# Editing a nanobody against the addiction module toxin RelE

Target, RelE from Enterobacterales: MGKSKRARLPFRSDYTKTFVKAWERYNKAGRRDMHETAAIMSMVLSGNPLPAHYNDHALTGNMQGFRELHIGGDYLLVYRLDDEKHLVVFTDLGTHAELFE

Starting nanobody, numbered sequentially along the chain: QVQLVESGGGLVQAGGSLRLSCAASGSTRSISAMGWYRQAPGKQRELVAAIFEDGFTAYADSVKGRFTISRGNAKNTVYLQMNSLSVEDTAVYYCAAAVGRFLLLLGPDGKRLYWGQGTQVTVSS

Predicted starting complex, target first:
Amino acid sequence: MGKSKRARLPFRSDYTKTFVKAWERYNKAGRRDMHETAAIMSMVLSGNPLPAHYNDHALTGNMQGFRELHIGGDYLLVYRLDDEKHLVVFTDLGTHAELFE
Amino acid sequence: QVQLVESGGGLVQAGGSLRLSCAASGSTRSISAMGWYRQAPGKQRELVAAIFEDGFTAYADSVKGRFTISRGNAKNTVYLQMNSLSVEDTAVYYCAAAVGRFLLLLGPDGKRLYWGQGTQVTVSS
């Protein structure tokens, strides 16, 4: 009997240029715990439920496909899931104002 | 710094098709996403289709299955193929571009987007 019946672990990962630039900016500024951010990204890739306090949810509106979670306060991780490719694409990282305003 | 020029609008019979084009010029390497909005008389401008830097495409429910957004070979041009048009599709169609953060296309008021001047699409019954 192999591993868990879920068998979809781990997801493959990809990153947008926007995400990489945001990561580099926050990492250089030193105002955010990038180790914590990486740990949360690992949880997303595992396919396991995230702790409820991250408030992981689908973005609402006319456009489907994106999810966001709250790393802390107004600091958000945005990603999308491609189930057919077994792939998570990390899309953006930042405050609500940076991402949407 | 980015200029957008739409073309391809016009008058079409219900059930017909049109293909809109949007050509971007200027600092186009910084464009992270492009999309099409429309505004019908007396209504709010609404996002109908978007194409993102990684090639992902998304559509409003009202146009899904009928409209297709695509990018040209040089990636400075986006197209909106509109099929099975109805009178409810009558609107001014605007091309928009997001610079830096591509989720700006999903924002509520279109701040920090670059806009074309619009092209009229009129569907007669």

All structures and binding effects described here came from computation rather than measurement.

## Trial 1: Asp54→Ser and Phe102→His

In the starting binder, the first template, Asp54 of CDR2 formed a salt bridge with target Arg80, and Phe102 of CDR3 lay against target Thr16, Thr18, Phe66 and Thr91. Once Asp54→Ser and Phe102→His were introduced, the nanobody became a far weaker binder in the prediction.

No reliable bound arrangement emerged. Losing a charge pair and making a hydrophobic contact more polar could each have contributed. The template was kept.

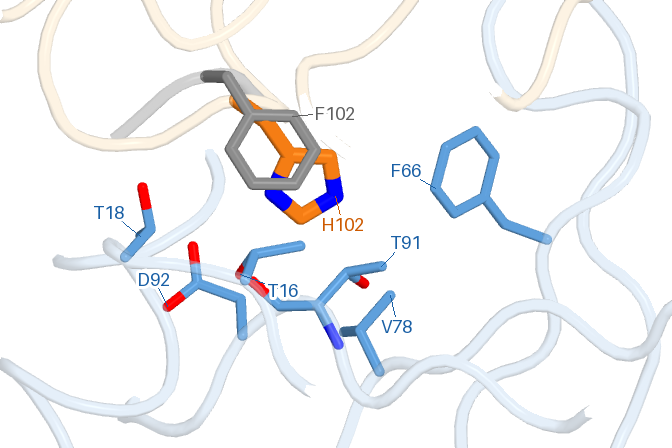
Phe102→His near target Thr16, Thr18, Phe66 and Thr91, with the old side chain gray, the new one orange and target residues blue. Only one of the repeated predictions is pictured each time, with dashes for its possible hydrogen bonds; some don't hold up in repeat predictions, and the text doesn't count them.

## Trial 2: Asp54→Glu and Leu103→Phe

Binder Asp54 paired with target Arg80, while Leu103 in CDR3 touched target Phe66, Val78 and Phe100. For the Asp54→Glu, Leu103→Phe variant, the predicted strength of binding persisted at about the same level.

Glu54 only grazed target Thr16 and Arg80, whereas Phe103 added target Met63 and Thr91 to leucine's contacts. Broader packing may have offset the lost salt bridge. Neither edit was retained.

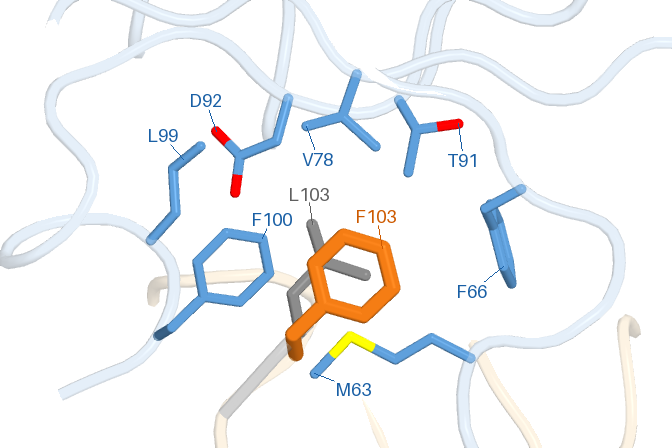
Leu103→Phe among target Met63, Phe66, Val78, Thr91 and Phe100.

## Trial 3: Phe56→Trp and Ala58→Lys

In CDR2, Phe56 rested on target Phe66 and Arg80, and Ala58 scarcely reached target Met63 and Gln64. Once Phe56→Trp and Ala58→Lys were introduced, the modelled interaction strengthened.

Trp56 kept the same partners. Lys58 lay against target Asn62 and hydrogen-bonded to the backbone of Asn62 and Gln64. Lysine's length and terminal amine probably suited this loop's exposed carbonyls, although the trial did not separate the edits. Both entered the template.

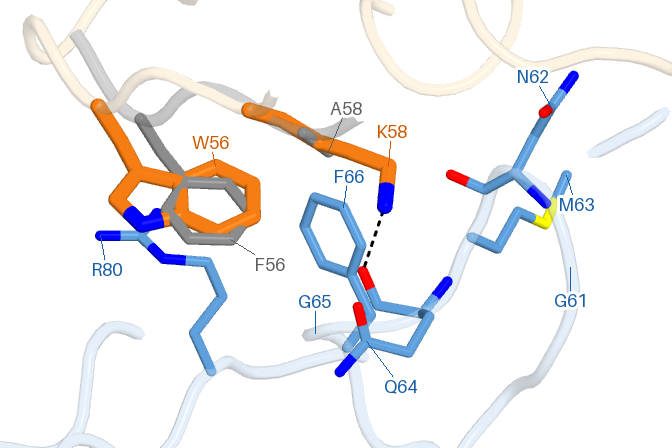
Phe56→Trp and Ala58→Lys beside target Asn62, Gln64, Phe66 and Arg80.

## Trial 4: Gly110→Ser

Gly110 in CDR3 had no lasting contact with the target. Gly110→Ser, when compared with the template, produced tighter predicted binding.

Serine made no lasting contact either, though binder Arg101 gained packing against target Glu98. The contacts offered little explanation, but replacing a flexible glycine may have steadied the loop. Ser110 was carried forward.

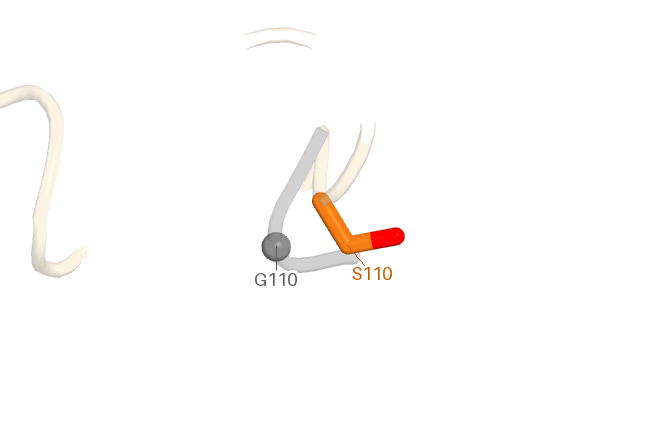
Gly110→Ser, with no target residue near enough to be drawn.

## Trial 5: Leu106→Gln and Gly107→Tyr

In CDR3, Leu106 touched target Asn62, Met63 and Phe66, and Gly107 brushed Met63. Once Leu106→Gln and Gly107→Tyr were introduced, the nanobody was predicted to be neither an appreciably tighter nor a weaker binder.

Gln106 hydrogen-bonded to the backbone of target Thr60, Asn62 and Met63, and Tyr107 met target Phe100. However, binder Glu53 and Lys58 each lost a hydrogen bond, so gains and losses may have cancelled. The template stood.

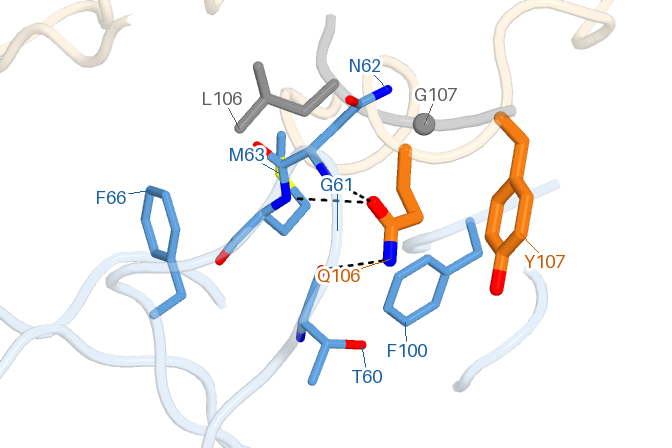
Leu106→Gln and Gly107→Tyr near target Thr60, Asn62, Met63 and Phe100.

## Trial 6: Glu53→Gln and Gly100→Gln

Glu53 in CDR2 hydrogen-bonded to target Thr16 and Thr18 and to the backbone of Lys17 and Thr18. Gly100 in CDR3 lightly touched target Thr18. For the Glu53→Gln, Gly100→Gln variant, the computed strength of binding shrank sharply.

The binder could not be placed with confidence. Removing a charge, crowding the glycine site, or both might have been responsible. The pair was discarded.

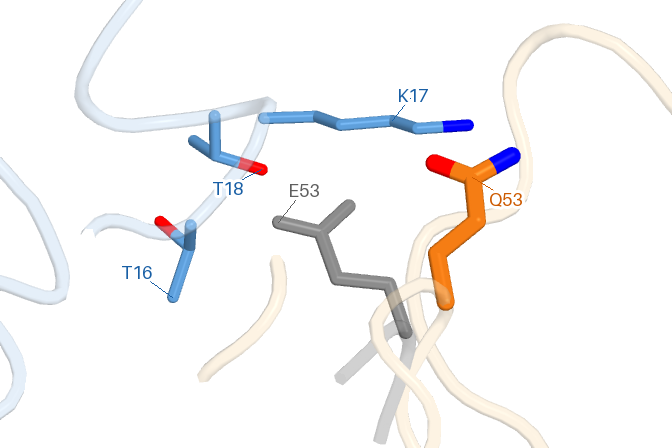
Glu53→Gln beside target Thr16, Lys17 and Thr18.

## Trial 7: Glu53→Gln

Binder Glu53, which engaged target Thr16 through Thr18, was next changed alone. Once Glu53→Gln was introduced, the predicted interaction weakened.

Gln53 kept hydrogen bonds only to target Thr18. A carboxylate probably suited the donors at the start of this helix better than a neutral amide did. The loss was smaller than in trial 6, suggesting that Gly100→Gln had added harm there. Glu53 stayed.

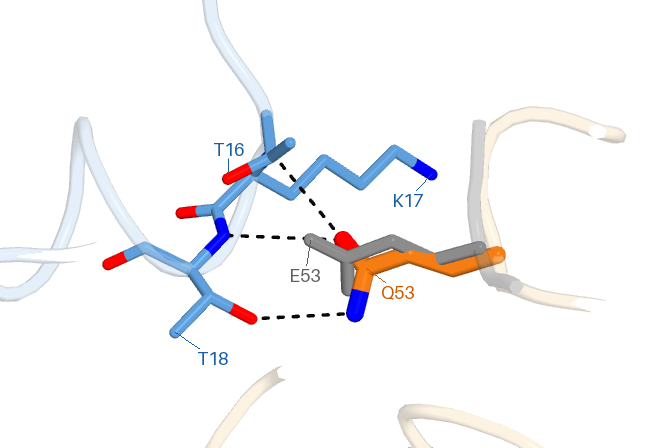
Glu53→Gln with target Thr16, Lys17 and Thr18.

## Trial 8: Gly100→His

Binder Gly100 made only glancing contact with target Thr18. Gly100→His, when compared with the template, produced much looser modelled binding.

His100 lay against target Leu99, and the binder shifted, its Arg101 losing contact with target Leu93 and Glu98. Together with trial 6, this suggested that the site had little room or needed glycine's backbone flexibility. Glycine was retained.

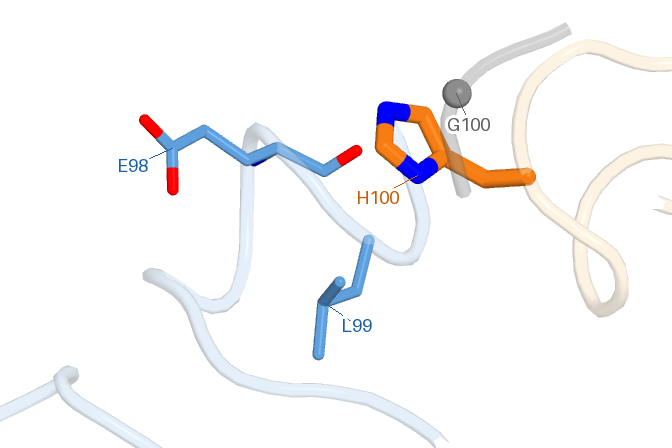
Gly100→His near target Glu98 and Leu99, with the old binder laid onto the new pose.

## Trial 9: Lys58→Ala

Binder Lys58 hydrogen-bonded to the backbone of target Asn62 and Gln64. Once Lys58→Ala was introduced, the nanobody became a far weaker binder by computation.

Ala58 merely grazed target Met63, and its methyl group could not replace the hydrogen bonds. This reversal isolated lysine's contribution and implied that it had mattered in trial 3. Lys58 remained.

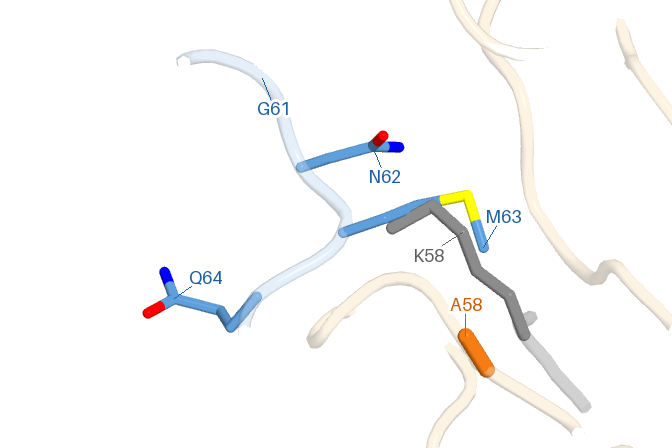
Lys58→Ala beside target Gly61, Asn62, Met63 and Gln64.

## Trial 10: Asp54→Trp

Binder Asp54 supplied the salt bridge to target Arg80. For the Asp54→Trp variant, the predicted strength of binding shrank greatly.

Trp54 pressed against target Thr16, Phe66 and Thr91, all partners of binder Phe102, which lost its Thr16 contact. Since the Glu54 variant had tolerated losing the bridge, bulk or the absence of negative charge probably added to the cost. The edit was dropped.

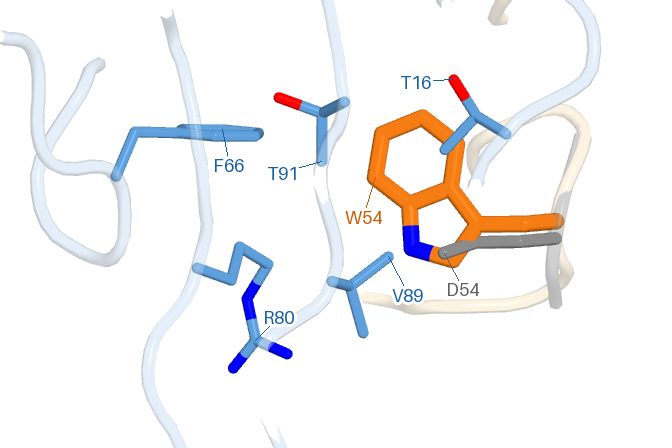
Asp54→Trp among target Thr16, Phe66, Arg80 and Thr91.

## Trial 11: Arg112→Tyr

Arg112 in CDR3 hydrogen-bonded to the backbone of Glu101, the target's last residue. Once Arg112→Tyr was introduced, the modelled interaction weakened markedly.

Tyr112 found no stable partner, and binder Phe102 lost contact with target Thr16 and Thr18. A long, positive side chain seemed better matched to the target's acidic end. The template was unchanged.

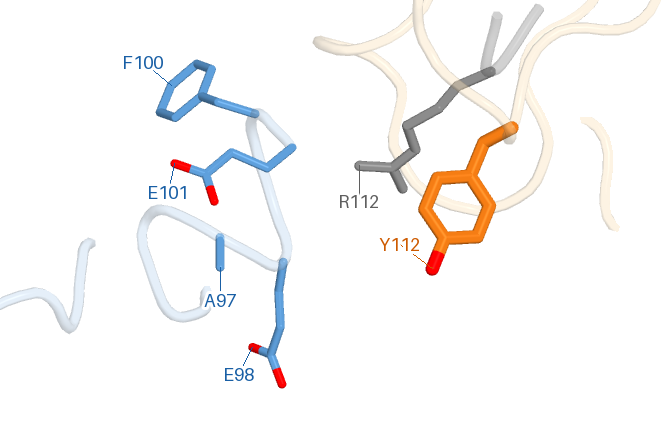
Arg112→Tyr near target Ala97, Glu98, Phe100 and Glu101.

## Trial 12: Arg101→Ser and Leu103→Phe

Arg101 in CDR3 formed a salt bridge with target Asp92, bonded to the Leu93 backbone and touched Glu98, while lying near the target's like-charged Arg25. Binder Leu103 contacted target Phe66, Val78 and Phe100. Arg101→Ser with Leu103→Phe, when compared with the template, produced far looser predicted binding.

Ser101 bonded to the backbone of target Leu99, and Phe103 additionally reached target Leu59, Met63 and Leu99. These contacts did not explain the size of the loss, and neither edit could be blamed alone. Both were set aside.

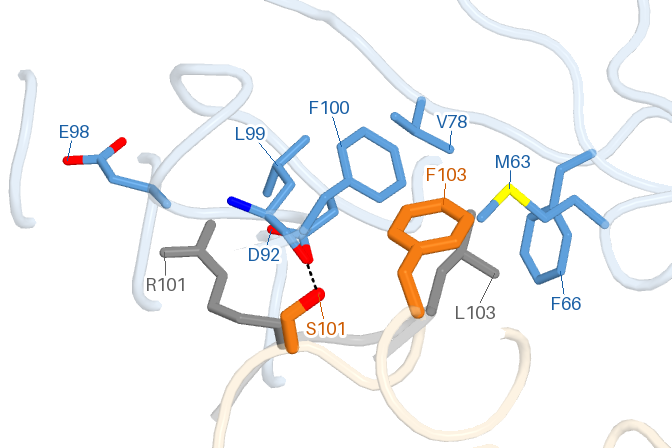
Arg101→Ser and Leu103→Phe near target Phe66, Val78, Asp92, Leu99 and Phe100.

## Trial 13: Gly107→Trp

Binder Gly107 hardly touched target Met63. Once Gly107→Trp was introduced, the nanobody was expected to bind about as tightly as before.

Trp107 rested on target Met63 and Phe100. The site evidently had room for a large ring, but added hydrophobic contact seemed to bring little. The edit was not kept.

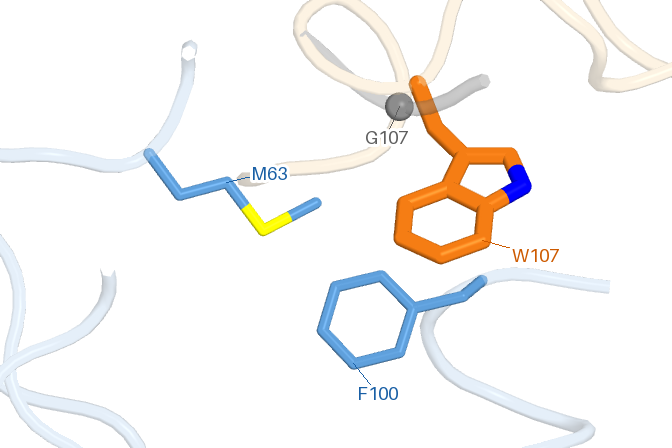
Gly107→Trp beside target Met63 and Phe100.

## Trial 14: Arg101→Glu

Binder Arg101 paired with target Asp92 and contacted target Leu93 and Glu98. For the Arg101→Glu variant, the computed strength of binding shrank.

Glu101 lost those contacts and put a negative charge near target Asp92, making repulsion a likely cause. Binder Glu53 and Lys58 also lost hydrogen bonds. Arginine stayed.

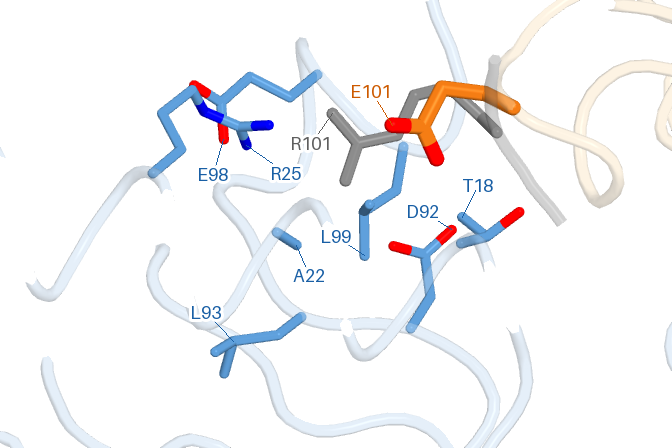
Arg101→Glu among target Arg25, Asp92, Leu93 and Glu98.

## Trial 15: Trp56→Tyr

Binder Trp56 lay against target Phe66 and Arg80. Once Trp56→Tyr was introduced, the predicted interaction strengthened.

Tyr56 had the same partners, so the contacts did not account for the gain. A smaller ring with a polar tip may have fitted better beside an aromatic and a charged residue. Tyr56 joined the template.

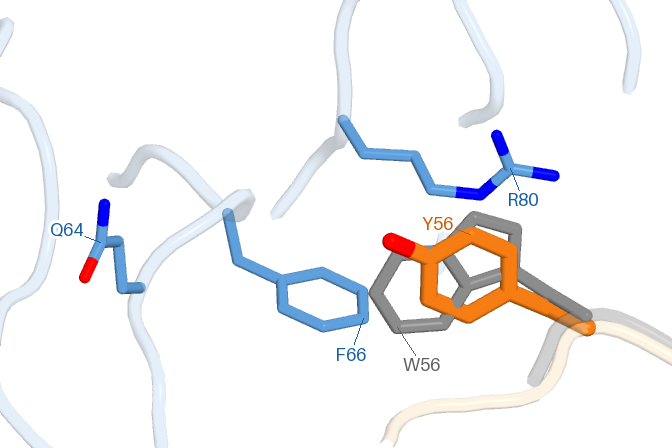
Trp56→Tyr near target Gln64, Phe66 and Arg80.

## Trial 16: Arg101→Ser

Binder Arg101 now contacted target Asp92, Leu93, Glu98 and Leu99, still close to Arg25. Arg101→Ser, when compared with the template, produced roughly equivalent modelled binding.

Ser101 touched target Leu99 and bonded to its backbone. That bond, with relief from Arg25 repulsion, may have compensated for the salt bridge. The loss in trial 14 therefore probably reflected the added negative charge, and that in trial 12 either Phe103 or the combination. The template kept Arg101.

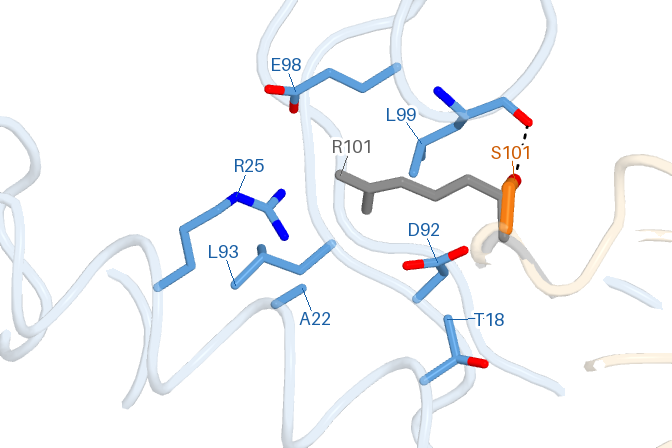
Arg101→Ser among target Arg25, Asp92, Leu93 and Leu99.

## Trial 17: Tyr56→Pro and Arg112→Lys

Binder Tyr56 touched target Phe66 and Arg80, while binder Arg112 bonded to the backbone of target Ala97, Glu98 and Glu101. Once Tyr56→Pro and Arg112→Lys were introduced, the nanobody became a much weaker binder in the prediction.

Pro56 kept only target Arg80, and Lys112 just brushed target Glu101. Positive charge alone apparently could not reproduce arginine's hydrogen bonds, although losing the aromatic ring could also have caused the decline. Neither edit was adopted.

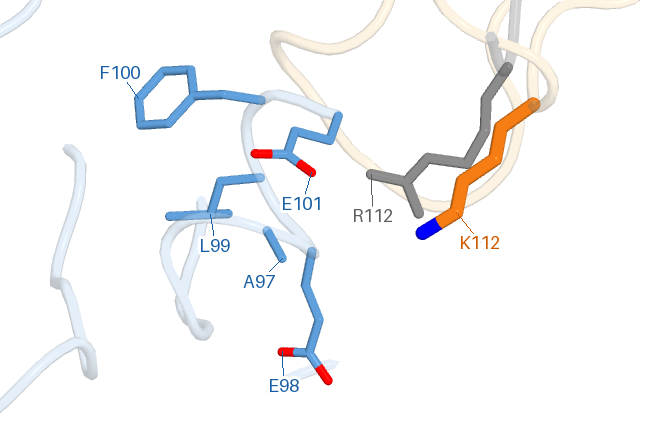
Arg112→Lys near target Ala97, Glu98 and Glu101.

## Trial 18: Gly55→Asp and Gly107→Asn

Gly55 in CDR2 had no persistent target contact, and binder Gly107 skimmed target Met63. For the Gly55→Asp, Gly107→Asn variant, the predicted strength of binding grew.

Asp55 likewise found no partner. Asn107 hydrogen-bonded to the backbone of target Phe100, while binder Arg112 lost its bond to target Glu101. The new bond, which neither aromatic residue at 107 had made, was a plausible cause, though the edits were not separated. Both were kept.

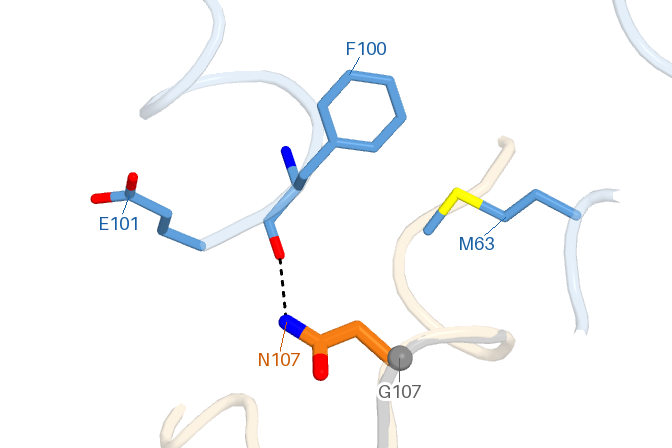
Gly107→Asn beside target Met63, Phe100 and Glu101.

## The resulting design

Best design of the series: QVQLVESGGGLVQAGGSLRLSCAASGSTRSISAMGWYRQAPGKQRELVAAIFEDDYTKYADSVKGRFTISRGNAKNTVYLQMNSLSVEDTAVYYCAAAVGRFLLLLNPDSKRLYWGQGTQVTVSS

It differed from the start by Gly55→Asp, Phe56→Tyr, Ala58→Lys, Gly107→Asn and Gly110→Ser, and was predicted to bind far more tightly. In its confidently modelled interface, binder Ser110 also hydrogen-bonded to the backbone of target Glu101.

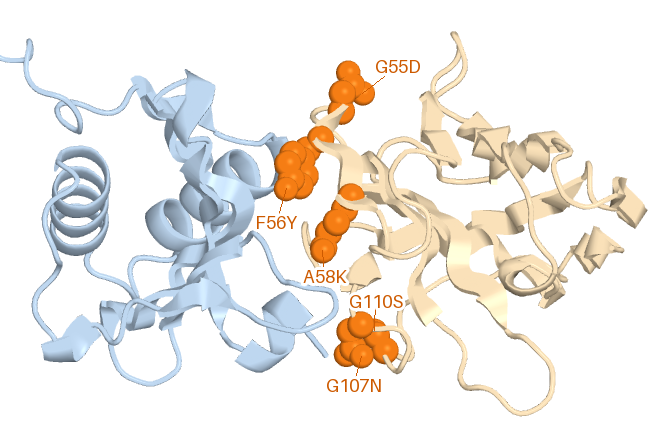
The whole final complex, with the target pale blue, the binder pale orange and side chains that differ from the start as orange spheres.

## What RelE wants from a binder

The predictions favored a hydrophobic center around target Phe66, Val78 and Phe100, covered by binder Phe102, Leu103 and Leu104 and by an aromatic residue at 56, where tyrosine outranked tryptophan.

Around this center, they favored polar side chains that reached the target's backbone: binder Glu53 at target Lys17 and Thr18, binder Lys58 at target Asn62 and Gln64, and binder Arg112, probably aided by Asn107 and Ser110, at the target's C-terminal end. Elsewhere in the binder, they supported aspartate at 54 facing target Arg80, glycine at 100, and arginine or serine at 101.

They disfavored bulk at binder positions 54 and 100, a neutral amide at 53, alanine at 58, negative charge at 101 and replacement of Arg112. Variants with added aromatic packing at 103 or 107 brought no predicted gain.